# Mutating a minibinder against large ribosomal subunit protein uL22

The target is large ribosomal subunit protein uL22.

Target sequence: MSKALLRFVRLSPTKARLIARQIQGMNAELAIASLEFTPNKAARVLSKVVASAVANGSLDAKSALIVSCRVDAGPVLRRSIPRAKGRATAIRKPTSHVFVEVAEGKEMKSSKSHKKNQAEGK

Starting binder sequence: DDDDDDDDDDSDEEIILQILLALIRFKNKIAKALKKLEEDGSDNSKAKEELEEMLEELERAIERIKRKLEEMRDQ

Modelled complex:
Amino acid sequence: MSKALLRFVRLSPTKARLIARQIQGMNAELAIASLEFTPNKAARVLSKVVASAVANGSLDAKSALIVSCRVDAGPVLRRSIPRAKGRATAIRKPTSHVFVEVAEGKEMKSSKSHKKNQAEGK
Amino acid sequence: DDDDDDDDDDSDEEIILQILLALIRFKNKIAKALKKLEEDGSDNSKAKEELEEMLEELERAIERIKRKLEEMRDQ
């Protein structure tokens, strides 16, 4: 099991989580390539973090799975822009902490046709 | 008012669409590689099986994301 953490990234946590949910459980090579082709800043950051997690464990991306991809909200940077009449406008720039955990994918062999228990009551 | 472009300005729908298009591009690359393997006439059934499995996973991911996109629009 291998992990990577990137802190204080200037990304909206809500948008980054949207992308993170899409790639969770994916093969690492698939996820990295898909994110690289995506013209989106958050996707590029996530691709780099996934690649770092794979490299940190000396894993082969072809056989690694994304076990966990989490985005935590970081501090919000605040700025004031002067405006006419002495008023200032507050600007907020959210930051995020991105955590990715990958593992060898050979144990995640689930049946292709899964039994449909009724909708998981979760 | 809030025109600093450090935030992601893309809508949620736009982001999902970008991921979908990227998956389709990747699928086309894999399909091309599979065709080359078959045309070479090389007897490499393991590599062929791996590419076919990857293609199946891509198709499932594409379908899942298409559903999510339709759900977002159906509301």

All structures and changes in binding described here are predicted, not measured.

## I19M

Binder Ile19, in the first helix, rests against target Ile19 and Gln22. Compared with the starting design, the I19M variant is predicted to bind better. Methionine meets the same target residues, so the gain may come from an unbranched, flexible side chain fitting them more closely. I19M is carried forward.

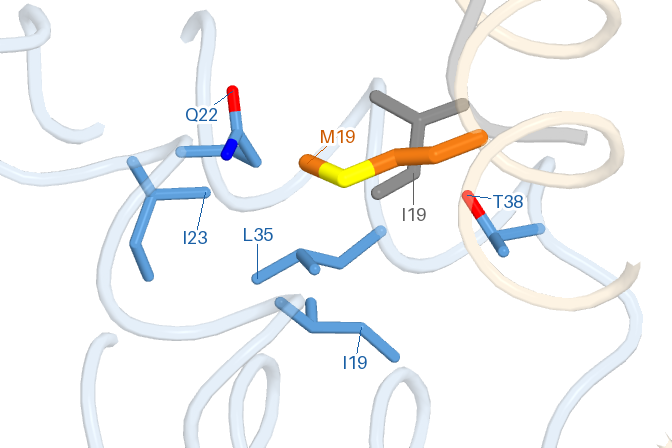
I19M, with the old side chain in gray, the new one in orange, and target Ile19, Gln22, Ile23, Leu35 and Thr38 in blue. In every panel, a dashed line is a polar contact in that particular model; a bond that most other predictions lack is treated as absent in the text.

## F26M

Further along that helix, binder Phe26 covers target Leu30, Ala33 and Phe37. Once F26M is made, the binder is expected to grip about as tightly as the best design so far. Methionine keeps these partners and adds target Ser34, suggesting that the patch does not require an aromatic ring. The mutation is set aside.

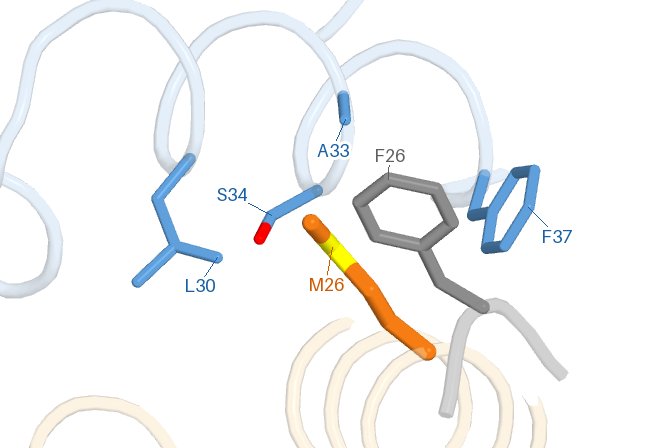
F26M beside target Leu30, Ala33, Ser34 and Phe37.

## K68R

Binder Lys68, in the second helix, only grazes target Leu18 and Gln22. K68R has a neutral influence on predicted binding. Arginine reaches target Arg21 and Gln22, but repulsion from Arg21 may offset the added contact. Elsewhere, binder Asp7 loses its hydrogen bond to the backbone of target Lys41. The binder keeps Lys68.

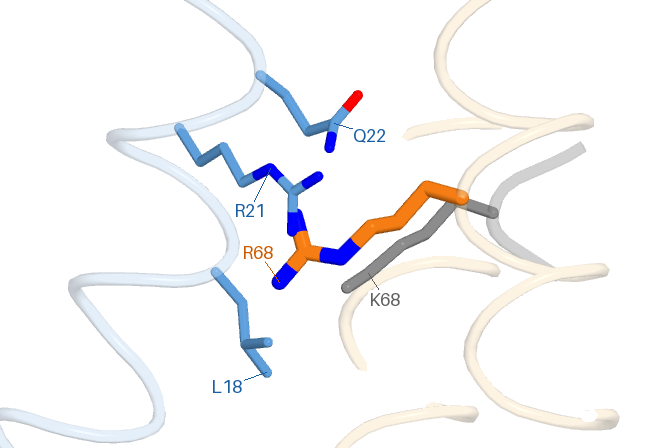
K68R near target Leu18, Arg21 and Gln22.

## D7E

Asp7, in the binder's acidic N-terminal loop, hydrogen-bonds to the backbone of target Lys41. D7E neither helps nor hurts computed binding. The longer glutamate gives up that bond and merely brushes target Lys15, which suggests that the bond contributes little. The mutation is not adopted.

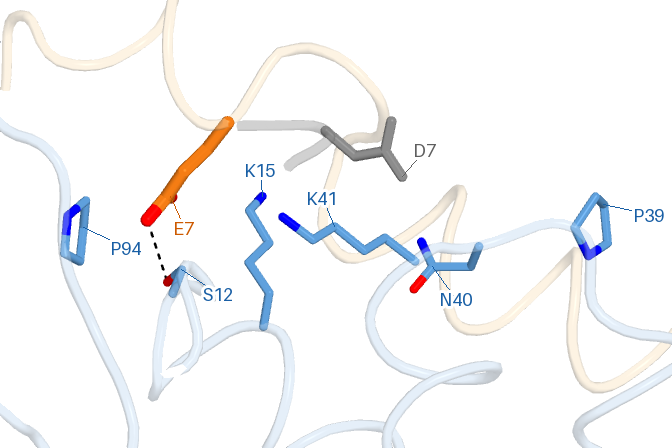
D7E with nearby target residues, including Lys15, Asn40 and Lys41.

## D2M/L58M

Binder Asp2, in the loop, lightly touches target Arg10, while binder Leu58, in the second helix, lies against target Leu30. Following D2M/L58M, the binder is predicted to bind about as tightly as the best design so far. Met2 finds no lasting partner, and Met58 keeps the Leu30 contact, plausibly an even exchange of nonpolar side chains. Neither mutation is kept.

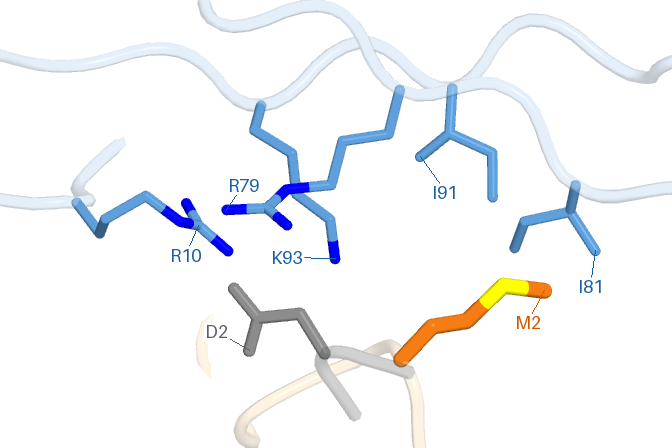
D2M with nearby target residues, including Arg10, Arg79 and Lys93.

## D7P

D7P puts proline in place of the binder aspartate that bonds to the backbone of target Lys41. According to the prediction, it probably leaves recognition intact. Proline makes no persistent target contact, again suggesting that this hydrogen bond is dispensable. The binder retains Asp7.

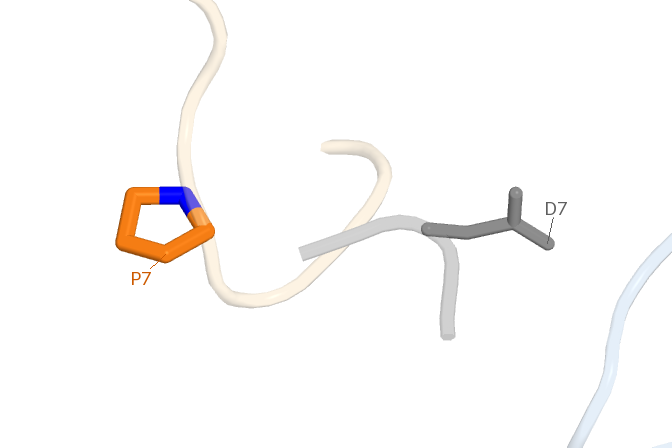
D7P, with the old binder laid onto the new pose and no target residue close enough to draw.

## I15W/M19Y

In the first helix, binder Ile15 contacts target Lys15 and Ile19, and binder Met19 contacts target Ile19 and Gln22. Set against the best design so far, I15W/M19Y has worse predicted binding. The variant cannot be placed reliably on the target, so its contacts are unknown. The bulky rings may crowd a surface suited to slimmer side chains, though neither can be blamed individually. Both mutations are discarded.

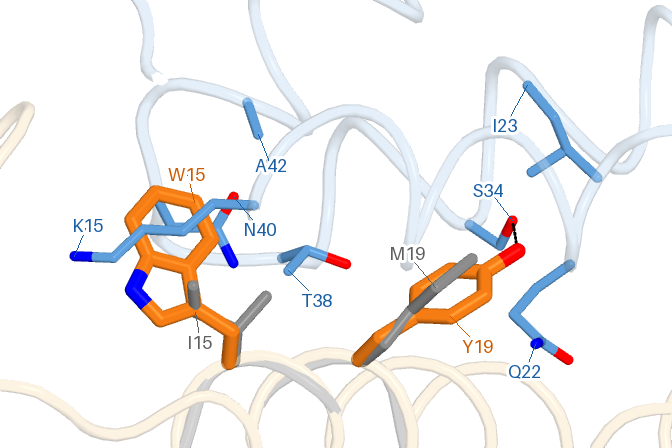
I15W/M19Y among target residues including Lys15, Gln22, Ile23 and Thr38.

## E57D/A61L

In the second helix, binder Glu57 hydrogen-bonds to the backbone of target Asn27 and leans on target Leu30, while binder Ala61 skims target Met26. With E57D/A61L in place, the predicted grip is about as tight as before. Leu61 settles against Met26, but the shorter Asp57 loses the hydrogen bond and scarcely reaches Leu30. Binder Gln18 also loses contact with target Pro39. Gains and losses may cancel, and the pair is not retained.

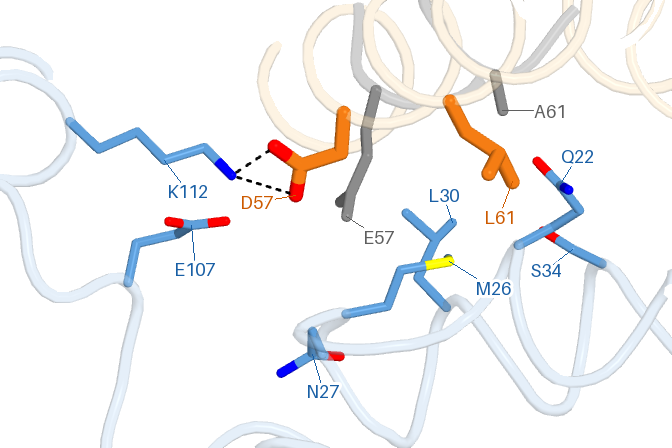
E57D/A61L near target residues including Met26, Asn27 and Leu30.

## D10M

Binder Asp10, in the loop, uses its backbone to hydrogen-bond to target Lys15. D10M is predicted to favor binding. The backbone bond survives, and the new contacts arise elsewhere: binder Asp6 forms salt bridges with target Arg10 and Lys93, and binder Asp7 bonds to the backbone of target Ala42. Methionine may act indirectly, helping the loop present its remaining charges to basic target residues. D10M joins I19M in the best design so far.

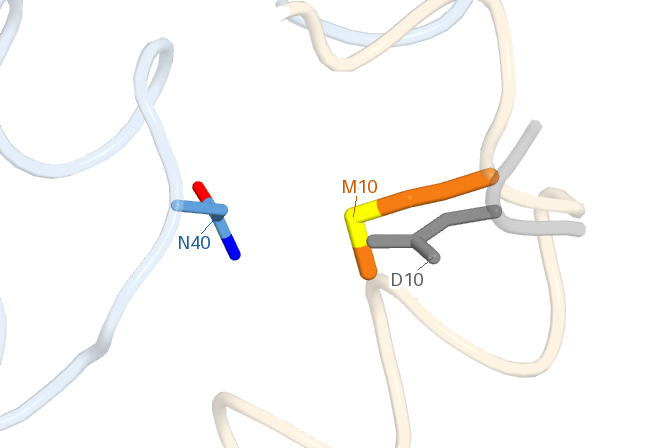
D10M beside target Asn40.

## E57N/I65Y

Binder Glu57 engages the backbone of target Asn27 and touches target Leu30; binder Ile65, in the same helix, sits against target Gln22. E57N/I65Y hurts computed binding severely. No dependable bound arrangement emerges, so contacts cannot explain the loss. Removing the charge at position 57, adding bulk at position 65, or both could be responsible. The pair is rejected.

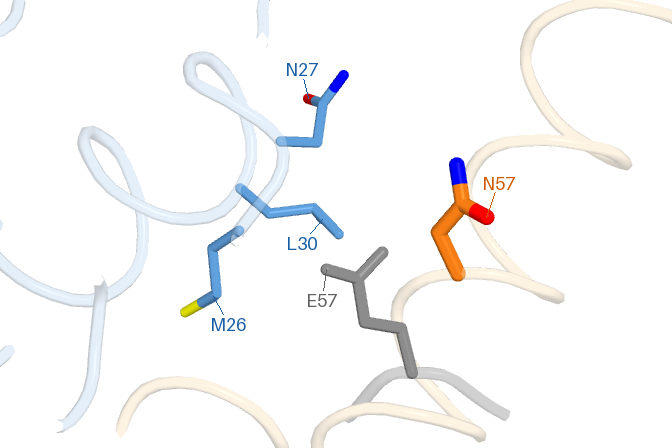
E57N near target Met26, Asn27 and Leu30.

## F26Y

In the best design so far, binder Phe26 spans target Leu30, Ala33, Ser34 and Phe37. After F26Y, the binder is expected to hold the target about as tightly. Tyrosine keeps all these partners except Ser34, and binder Lys29 loses contact with target Phe37. The added hydroxyl makes no hydrogen bond to the target and seems to offer little on this largely nonpolar patch. F26Y is not adopted.

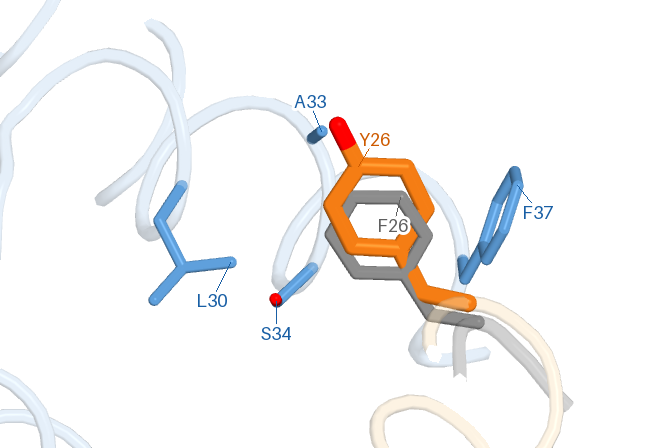
F26Y against target Leu30, Ala33, Ser34 and Phe37.

## D8G

Binder Asp8, in the loop, forms a salt bridge with target Arg10. As modelled, D8G probably impairs recognition. Glycine only brushes target Lys15, the bridge to Arg10 disappears, and binder Asp6 loses its bridge to target Lys93. Lost charge pairing and a floppier loop are both plausible causes. Asp8 stays.

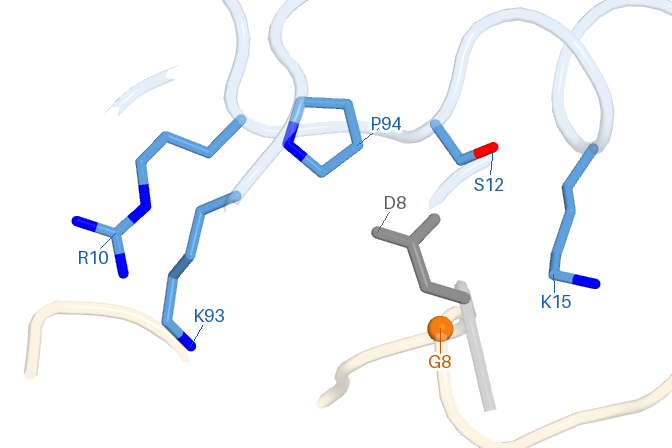
D8G with target residues including Arg10, Lys15 and Lys93.

## A22G/F26M

In the first helix, binder Ala22 touches target Phe37 and Thr38, one turn from binder Phe26 on target Leu30, Ala33, Ser34 and Phe37. Weighed against the best design so far, A22G/F26M is predicted to bind better.

Gly22 has only glancing contact with target Ser34, Phe37 and Thr38, while Met26 lies on Ala33, Ser34 and Phe37. Binder Met19 trades target Gln22 for Leu35, binder Arg25 reaches target Phe37, and binder Glu57 settles against target Asn27, although binder Leu23 leaves target Ser34. Smaller side chains may let the helix seat differently. F26M alone was neutral in an earlier background, which points to glycine or the combination, but A22G is not tested alone. Both are carried forward.

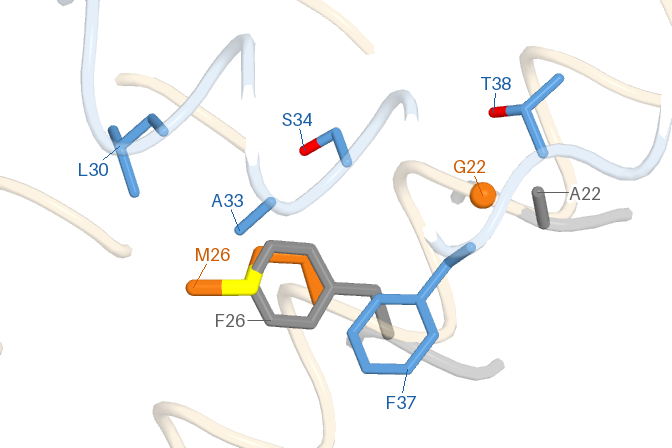
A22G/F26M beside target Leu30, Ala33, Ser34, Phe37 and Thr38.

## L58A/K68L

In the second helix, binder Leu58 contacts target Leu30, and binder Lys68 just reaches target Gln22. Once L58A/K68L is made, the binder is expected to grip more tightly than the best design so far.

Both new residues keep those same contacts. Elsewhere, binder Met19 regains target Gln22 in place of Leu35, binder Leu23 returns to target Ser34, and binder Met54 meets target Glu29. Binder Asp5 loses a salt bridge to target Arg44, and binder Gln18 a hydrogen bond to the backbone of target Pro39. Alanine may allow a closer approach, but its effect cannot be separated from that of Leu68. Both mutations are kept.

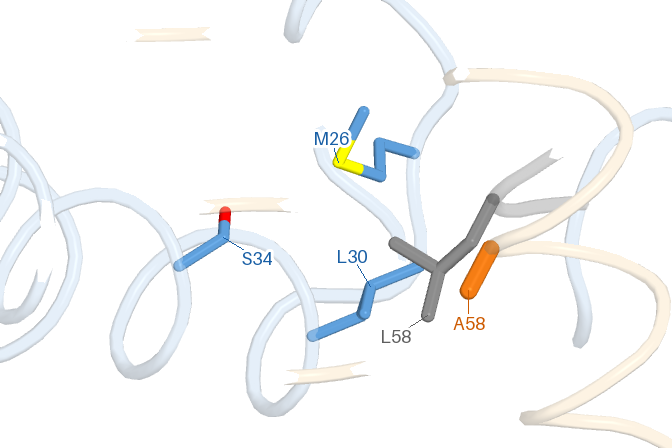
L58A near target Met26, Leu30 and Ser34.

## Q18Y

Binder Gln18, in the first helix, rests on target Pro39 and hydrogen-bonds to target Asn40. Q18Y is predicted to disfavor binding. Tyrosine spreads over target Phe37, Thr38 and Pro39 without that bond, and the binder shifts. Binder Met10, Ile15 and Ile16 gain contact with target Pro39, Asn40 and Gln22, respectively, while binder Asp7 loses interactions with target Asn40, Lys41 and Ala42. The extra packing apparently fails to compensate for the disturbed polar contacts. Gln18 is retained.

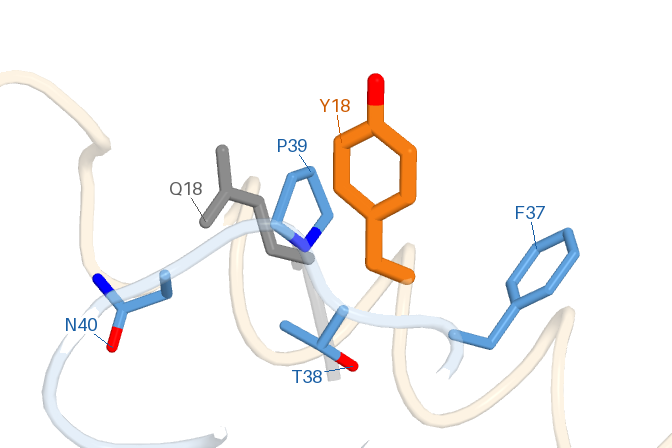
Q18Y beside target Phe37, Thr38, Pro39 and Asn40.

## L23Y

Binder Leu23, in the first helix, sits against target Ser34. Following L23Y, the binder is predicted to bind less tightly. Tyrosine keeps Ser34, adds target Met26 and hydrogen-bonds to the backbone of target Gln22. However, binder Met54, Glu57 and Ala58 lose their packing with target Glu29, Asn27 and Leu30, respectively. The ring may wedge the second helix away from the target. Leu23 stays.

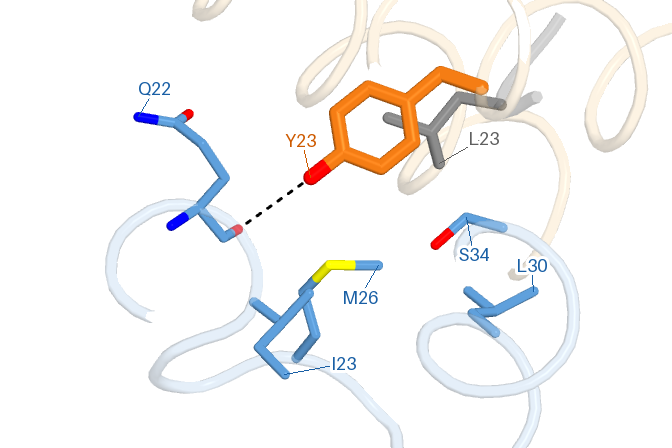
L23Y among target Gln22, Ile23, Met26, Leu30 and Ser34.

## E49R

Binder Glu49, in the second helix, has no stable contact with the target. By prediction, E49R probably leaves recognition unchanged. Arginine finds no partner either, so the charge reversal is likely too remote to matter. It is not kept.

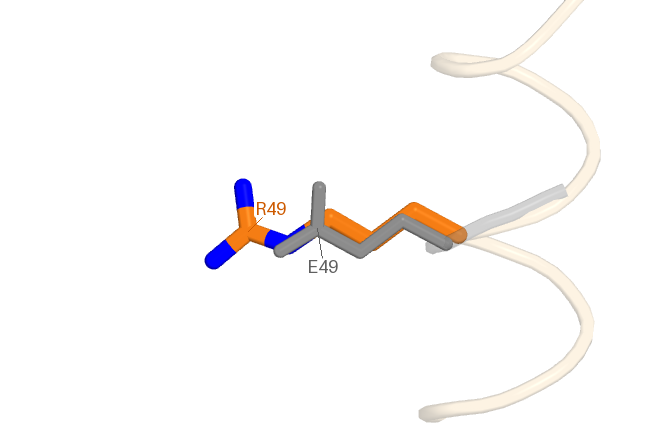
E49R, with no target residue close enough to draw.

## The design with D10M/I19M/A22G/F26M/L58A/K68L

The best design overall carries these six mutations. It is predicted to bind far better than the starting design, and its interface is modelled with confidence.

Final binder sequence: DDDDDDDDDMSDEEIILQMLLGLIRMKNKIAKALKKLEEDGSDNSKAKEELEEMLEEAERAIERIKRLLEEMRDQ

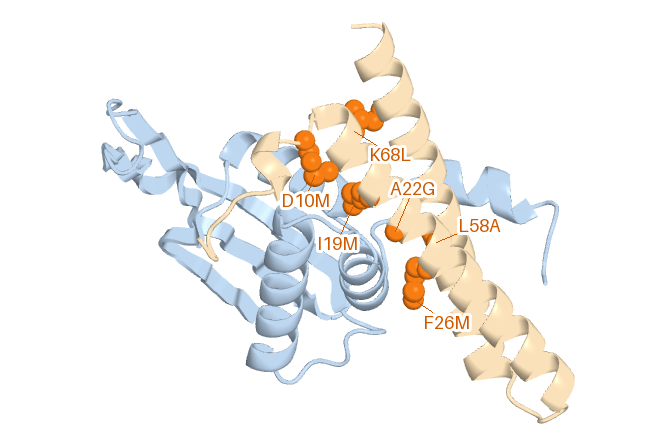
The final complex, with the target in pale blue, the binder in pale orange and side chains that differ from the start as orange spheres.

## What the predictions favor

The predictions favor a first helix with a mostly aliphatic face. Binder Ile15, Ile16 and Met19 cover the target surface formed by Lys15, Leu18, Ile19 and Gln22, while binder Leu23 and Met26 cover target Leu30, Ala33, Ser34 and Phe37. Methionine is preferred to isoleucine at binder position 19. Position 26 accepts phenylalanine, tyrosine or methionine, with a gain when methionine accompanies Gly22. At position 18, glutamine bonding to target Asn40 is preferred to tyrosine.

In the second helix, binder Met54, Glu57 and Ala58 gather around target Leu30, and binder Arg64 and Ile65 engage target Gln22. The small Ala58 is favored together with nonpolar Leu68. In the binder's loop, the predictions favor methionine at position 10 and an acidic residue at position 8, within reach of target Arg10, while position 7 appears tolerant.

The changes to avoid are glycine at binder position 8 and large rings in place of slimmer interface residues: Q18Y, L23Y and, as pairs, I15W/M19Y and E57N/I65Y. A larger side chain can make new contacts of its own and still weaken predicted binding, apparently by displacing the rest of the interface.